# Side-chain changes in a minibinder against a carboxymuconolactone decarboxylase family protein

The target is a carboxymuconolactone decarboxylase family protein.

Target sequence: MPEQETTPRLAGYLDKQQPDLYATLTHYSQQLVDEADRVGIPRKTLELINYLCSQINGCAFCLDLHHRRALKYGETEQRLSLVAVYREVGLFEAAEVLAMKIAEQITRMSTSRPSAELFAEAREHYSDEQISVICMAAIGINAFNRLSILSEHPVRVAKK

Starting binder sequence: RRRRRELFRRLKAESRRQIDEEFEDGDDGDDDDEYALQQYMMSNADDLKAEARAQGIDDFFIVF

The two are predicted to dock like this:
Amino acid sequence: MPEQETTPRLAGYLDKQQPDLYATLTHYSQQLVDEADRVGIPRKTLELINYLCSQINGCAFCLDLHHRRALKYGETEQRLSLVAVYREVGLFEAAEVLAMKIAEQITRMSTSRPSAELFAEAREHYSDEQISVICMAAIGINAFNRLSILSEHPVRVAKK
Amino acid sequence: RRRRRELFRRLKAESRRQIDEEFEDGDDGDDDDEYALQQYMMSNADDLKAEARAQGIDDFFIVF
Repeated sequence: MPEQETTPRLAGYLDKQQPDLYATLTHYSQQLVDEADRVGIPRKTLELINYLCSQINGCAFCLDLHHRRALKYGETEQRLSLVAVYREVGLFEAAEVLAMKIAEQITRMSTSRPSAELFAEAREHYSDEQISVICMAAIGINAFNRLSILSEHPVRVAKK
Repeated sequence: RRRRRELFRRLKAESRRQIDEEFEDGDDGDDDDEYALQQYMMSNADDLKAEARAQGIDDFFIVF
């Protein structure tokens, strides 16, 4: 069974094949971060969204990237190791849990629609404008996850 | 204008050196390095914008 040598899915990375579309996506990401700052969504919360979505989608490049970025913005190794069970573990604030629930339902939208009840609960902790930014953050990371998975971006090995 | 492009080239070169210090070389050469570099710069956008502001450039954006 000679399965070691895989043929790439695509002729090259999507960011290389479609550089202008990719540039638009990176501009979206920069605007999203600016908007989150403006409406008061913490960078640490954005990184929890990014990390959870990358974990659900299985994007190795994105998961590795967002692990490092989350630590930069004040996350801990313990909290990140437990994001997969964020509903159960009791280490996340109510607002953080709600942001992650929204991101998870958006990521799994093909299997079930996000519930009105979740958004009603989220309004107890976030303004409508903050909720819209959370939604757009989840949409954005899902696009990057798909781009990176399809492109087969490798994870770079960290030096000791 | 010309000051912005020069600053961007310098910041990009510094980011590439930082990646080379932190990570082993990728198998796919320049394609791996460029995507990782772009995402590294996005992760450090606050630091890059702050340096641009210190050099008198208030509207600096990361453009690839």

All structures and effects are computed rather than measured, each effect coming from a comparison of predicted interfaces.

## 1. Y35→E + I62→V

Against the starting design, the predicted binding outcome for Y35→E + I62→V is a loss. Binder Y35, in the second helix, originally rests against target D15, Y22, F61, L147 and H153, while binder loop residue I62 makes a backbone hydrogen bond to target Q30. The variant cannot be placed reliably. A carboxylate plausibly suits the largely aromatic patch poorly, but the two changes cannot be separated. Neither is kept.

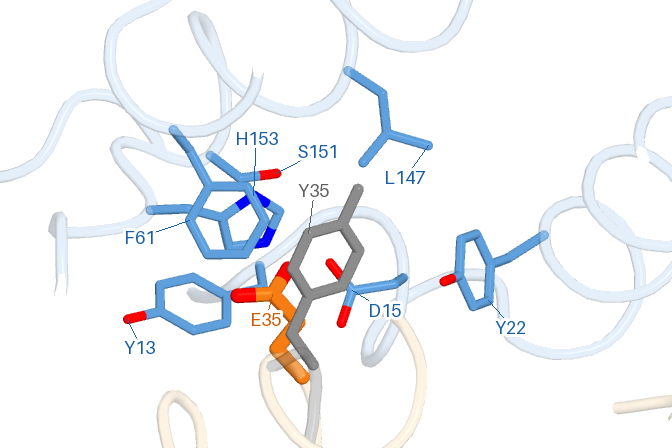
Y35→E laid onto the earlier pose near target Y22, F61, L147 and H153, with the old side chain gray, the new one orange and target residues blue. Only one of the repeated predictions is pictured each time, with dashes for its possible hydrogen bonds; only those that persist from model to model count as bonds in the text.

## 2. D33→E

D33→E is predicted to make the binder neither tighter nor looser. In the binder's second helix, D33 forms a salt bridge with target R156, which the longer glutamate only grazes. The bridge therefore seems to contribute little, and aspartate stays.

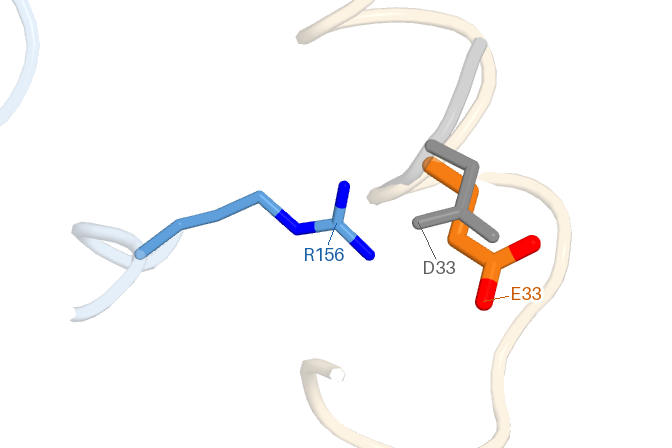
D33→E beside target R156.

## 3. I19→V

The I19→V variant's modelled engagement with the target remains steady. Both side chains at this first-helix position scarcely reach target R156, so shortening it probably sacrifices little. Binder A36 gains contact with that arginine without evident benefit, and the change is dropped.

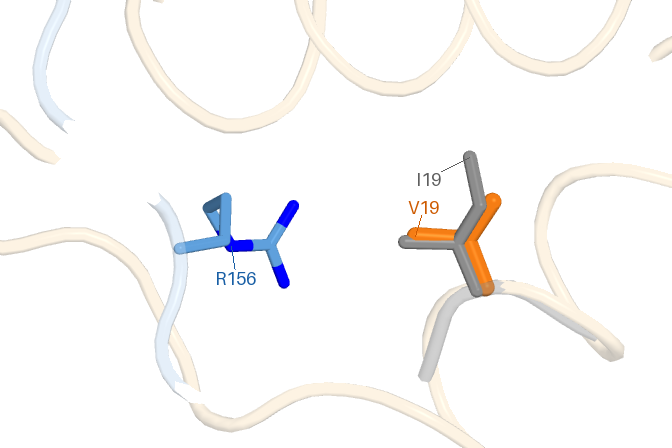
I19→V beside target R156.

## 4. F64→Y

In the prediction, F64→Y is a probable wash. The binder's terminal phenylalanine lies against target T26, whereas tyrosine merely brushes target Y22 and A23. Elsewhere, binder E22, Q39 and Y40 gain contacts with target R68, R69 and L65, respectively, and binder F23 leaves target A158. These shifts may cancel, and the starting design remains in place.

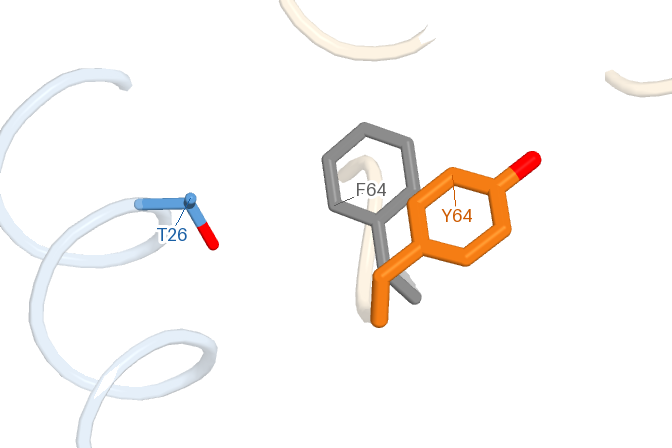
F64→Y near target T26.

## 5. Y35→A + I62→R

The computed verdict on Y35→A + I62→R is greatly worsened binding. Alanine removes the binder ring that meets target Y22, F61 and their neighbours, and arginine adds charge where the binder loop hydrogen-bonds to target Q30. No dependable pose emerges. Lost aromatic packing is a reasonable explanation, although the loop change may share the blame. Both are discarded.

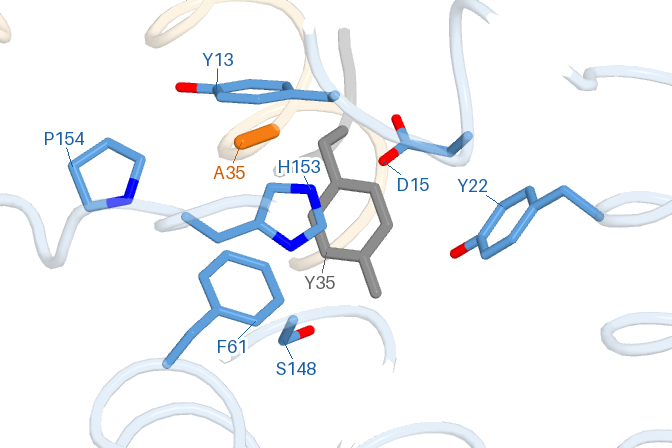
Y35→A among target Y13, D15, Y22, F61 and H153.

## 6. F64→M

As a result of F64→M, predicted affinity is neither gained nor lost. The flexible methionine retains target T26 and also settles against target Y22 and A23, while binder D32 adds packing with target Y13. Extra contact at the binder's tail apparently counts for little, and the change is not adopted.

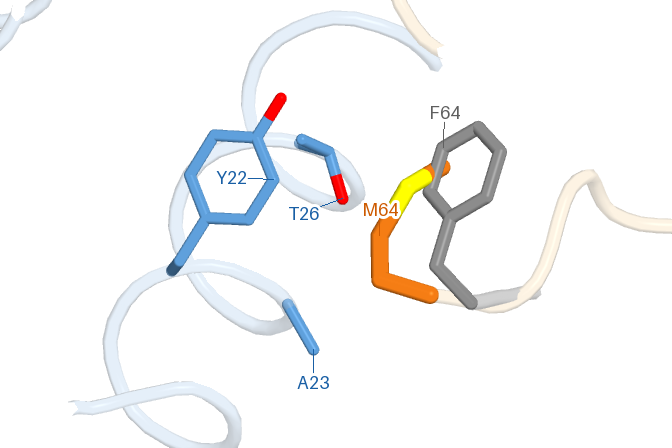
F64→M with target Y22, A23 and T26.

## 7. A36→F + I62→N

The expected binding outcome for A36→F + I62→N, still relative to the start, is a wash. In the binder's second helix, A36 hardly reaches target F61 and R156, whereas phenylalanine presses against both and against target R68. Binder N62, however, lacks the backbone hydrogen bond to target Q30.

Among other shifts, binder E34 gains a salt bridge to target K16, while binder M42 and N44 lose contacts with target T26 and K72, respectively. Gains may offset losses, and neither change is retained.

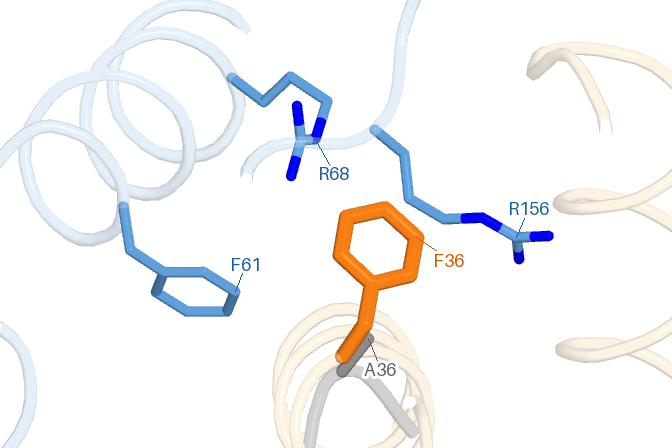
A36→F with target F61, R68 and R156.

## 8. I19→K + D33→T

I19→K + D33→T is predicted to make a much looser binder. Beforehand, binder I19 skims target R156 and binder D33 pairs with its charge; afterwards, the binder's placement is uncertain. Adding a positive charge near this arginine while removing a negative one could be repulsive, though neither change is tested alone. The pair is rejected.

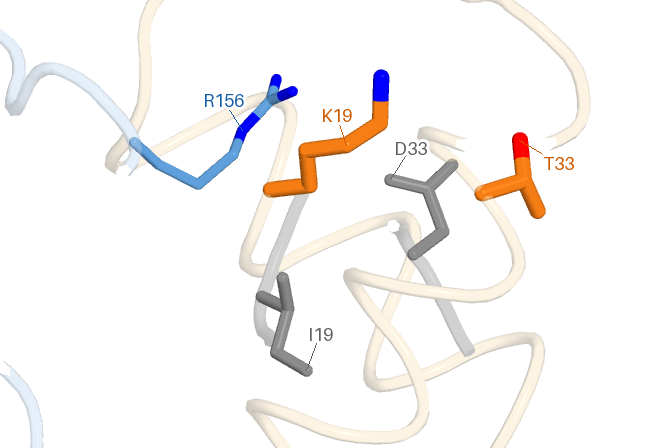
I19→K + D33→T around target R156.

## 9. D32→A

The D32→A variant's modelled engagement with the target intensifies greatly. Binder D32, early in the second helix, hydrogen-bonds to target Y13 and touches target P154, and alanine nestles against both. Binder Y35 also gains a hydrogen bond to target S148, while binder D33 loses its bridge to target R156.

A methyl group probably suits the tyrosine and proline rings better than a carboxylate, which is costly to strip of water. This becomes the best design so far.

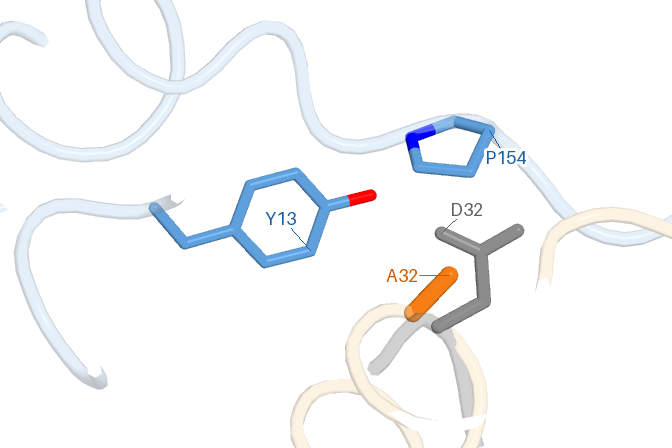
D32→A with target Y13 and P154.

## 10. E22→A

Added to that design, E22→A brings a large predicted impairment. This position in the binder's first helix keeps its main-chain hydrogen bond with target K159. Farther away, binder A32 loses its packing against target Y13, and binder D28 and D31 lose theirs against target P154 and K16, although binder D31 and Y35 make new contacts with target Y13. The local contacts do not explain the drop, which may reflect this wider rearrangement. Glutamate stays.

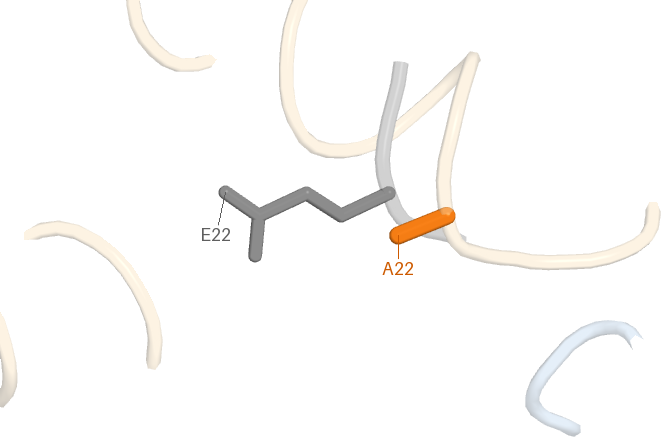
E22→A, with no target residue close enough to be drawn.

## 11. E21→V + S43→E

For E21→V + S43→E, the computed verdict is sharply worsened binding. Binder E21, in the first helix, has only glancing contact with target K159, but binder S43, in the second, hydrogen-bonds to target R69 and makes a backbone hydrogen bond to target K72. The variant has no trustworthy pose. Glutamate may be too large for the serine's site despite the positive charges nearby, or valine may be responsible. Neither is carried forward.

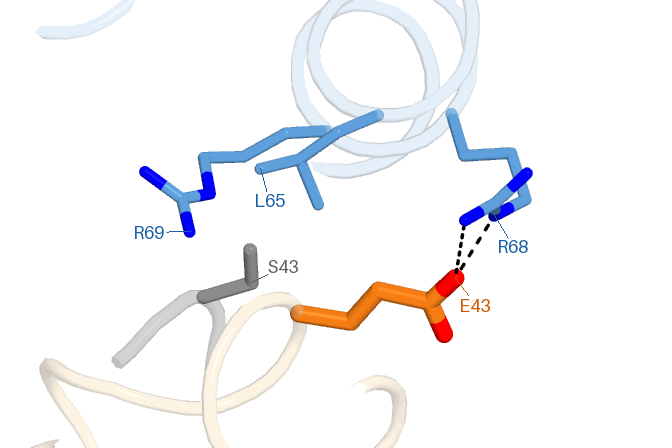
S43→E near target L65, R68 and R69.

## 12. A32→S

As a result of A32→S, predicted affinity is lost. Serine lies against target Y13 and P154 as alanine does, while binder D28 moves from target P154 to Y13 and binder D33 regains its bridge to target R156. Since both serine and aspartate fare worse than alanine, the site appears to prefer a nonpolar group. Alanine is retained.

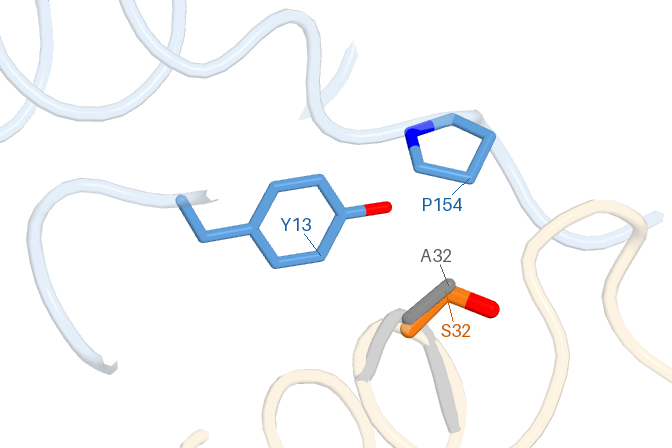
A32→S with target Y13 and P154.

## 13. D20→N

Compared with the best design so far, the predicted binding outcome for D20→N is a wash. Either residue in the binder's first helix makes the backbone hydrogen bond to target K159, suggesting that the charge is dispensable. The change is not kept.

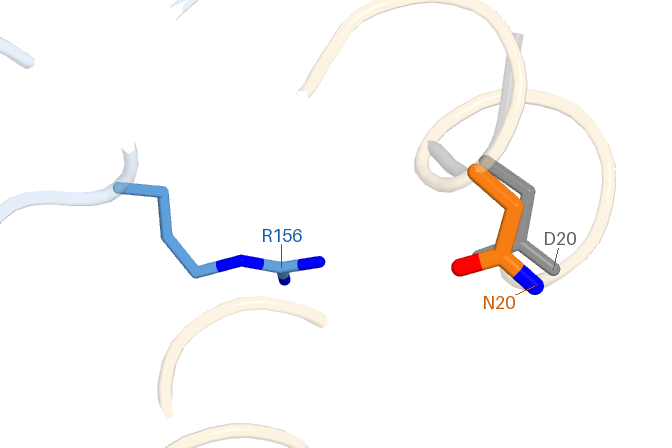
D20→N near target R156.

## 14. I19→F

I19→F is expected to make a tighter binder. Where isoleucine barely reaches target R156, phenylalanine packs against it. Binder D33 recovers its bridge to that arginine, although binder R16 brings a like charge close to it and binder Y35 loses its hydrogen bond to target S148.

Aromatic rings pair well with arginine, which may explain why phenylalanine helps where valine does not. I19→F joins D32→A in the best design so far.

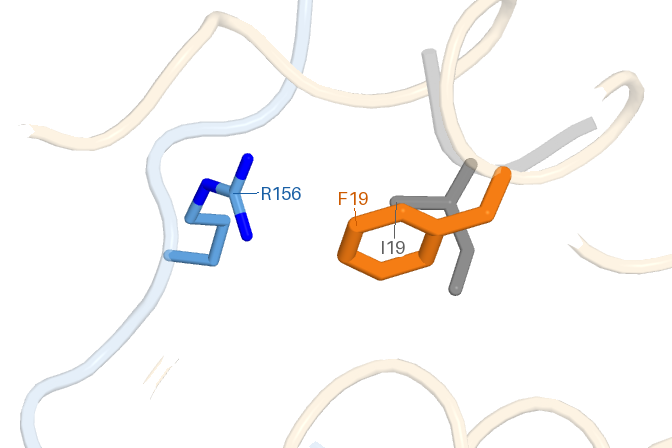
I19→F beside target R156.

## 15. Y35→N

The Y35→N variant's modelled engagement with the target fades steeply. Asparagine keeps contact with target H153 but gives up target D15, Y22, F61 and L147, and binder Q38 loses its hydrogen bond to target Y22. A new salt bridge from binder D28 to target R156 does not compensate. This design isolates position 35 and supports the inference from designs 1 and 5 that the large ring matters. Tyrosine stays.

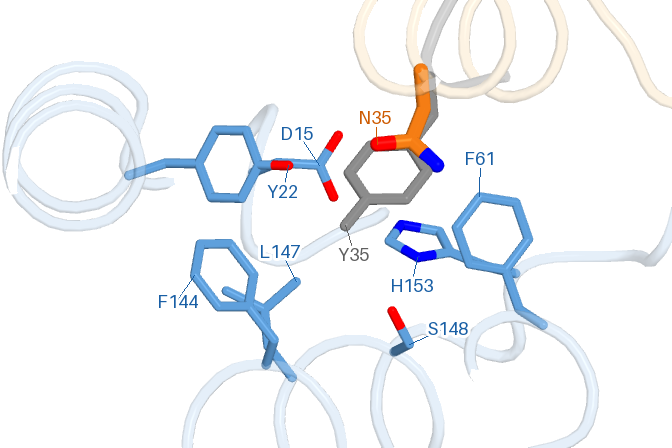
Y35→N among target D15, Y22, F61, L147 and H153.

## 16. F23→W

In the prediction, F23→W is a probable impairment. Binder loop residue F23 sits against target R68, R156 and A158. Tryptophan keeps these and adds target V157, and binder R16 no longer lies close to target R156. These seemingly favorable shifts do not account for the result, and the change is discarded.

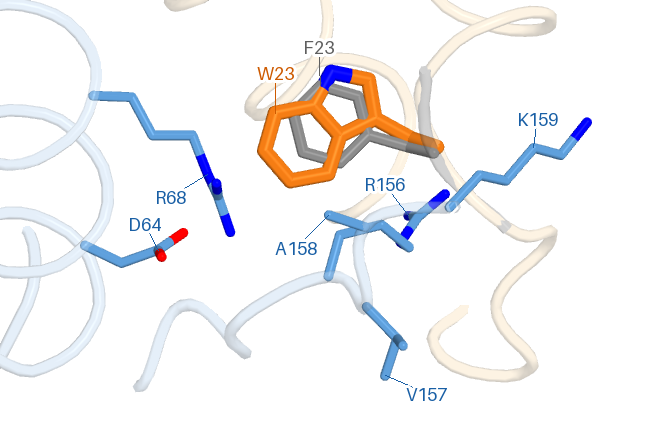
F23→W with target R68, R156, V157 and A158.

## 17. G26→S + D47→E

The computed verdict on G26→S + D47→E is improved binding. In the binder loop, serine rests against target R156, which glycine hardly touches. In the second helix, binder D47 only grazes target K72 in the best design so far, whereas the longer glutamate forms a salt bridge with it. Either change or both could supply the gain, and both are kept.

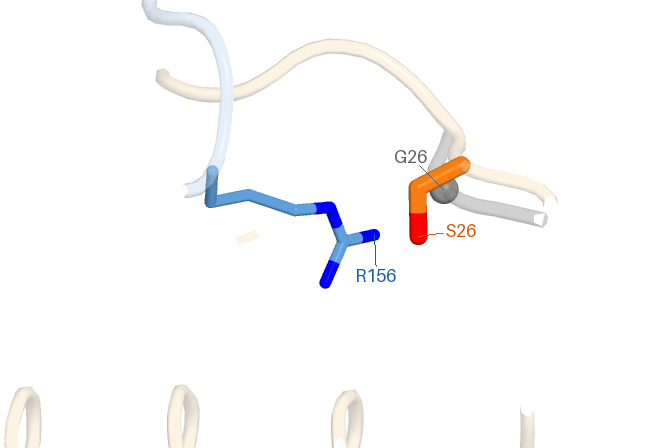
G26→S beside target R156.

## The final design and what the target favors

The best design overall is design 17, which carries I19→F + G26→S + D32→A + D47→E. It is predicted to bind far better than the start, with a confidently modelled interface.

Final binder sequence: RRRRRELFRRLKAESRRQFDEEFEDSDDGDDADEYALQQYMMSNADELKAEARAQGIDDFFIVF

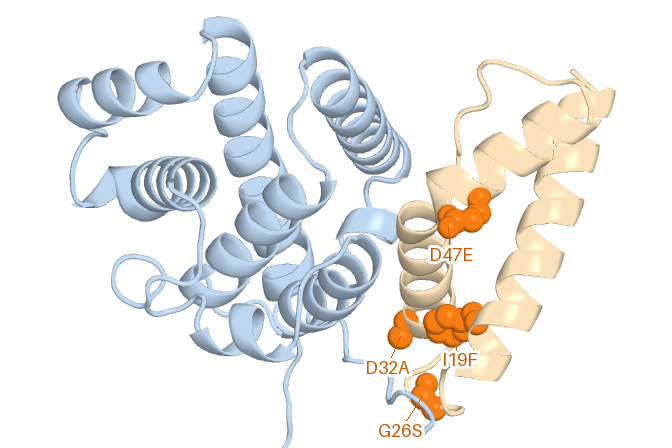
The whole final complex, with the target pale blue, the binder pale orange and side chains that differ from the start as orange spheres.

The predictions favor a second binder helix with a large aromatic residue, Y35, against target Y22, F61, L147 and H153, and a small nonpolar residue, A32, against target Y13 and P154. Polar contacts continue along this helix: binder Q38 and Q39 hydrogen-bond to target Y22 and binder S43 to target R69, while binder D46, E47 and K49 pair with target R43, K72 and D34, respectively. None of these polar positions is tested alone.

Around target R156 to K159, the predictions favor phenylalanine at binder positions 19 and 23 and glutamate at 22. Serine at 26 is supported only together with glutamate at 47. The changes tried singly at binder positions 20, 33 and 64 make little difference.

In the binder, the predictions argue against a smaller, nonaromatic residue at 35, a polar or charged one at 32, alanine at 22 and tryptophan at 23, as well as the pairs I19→K + D33→T and E21→V + S43→E.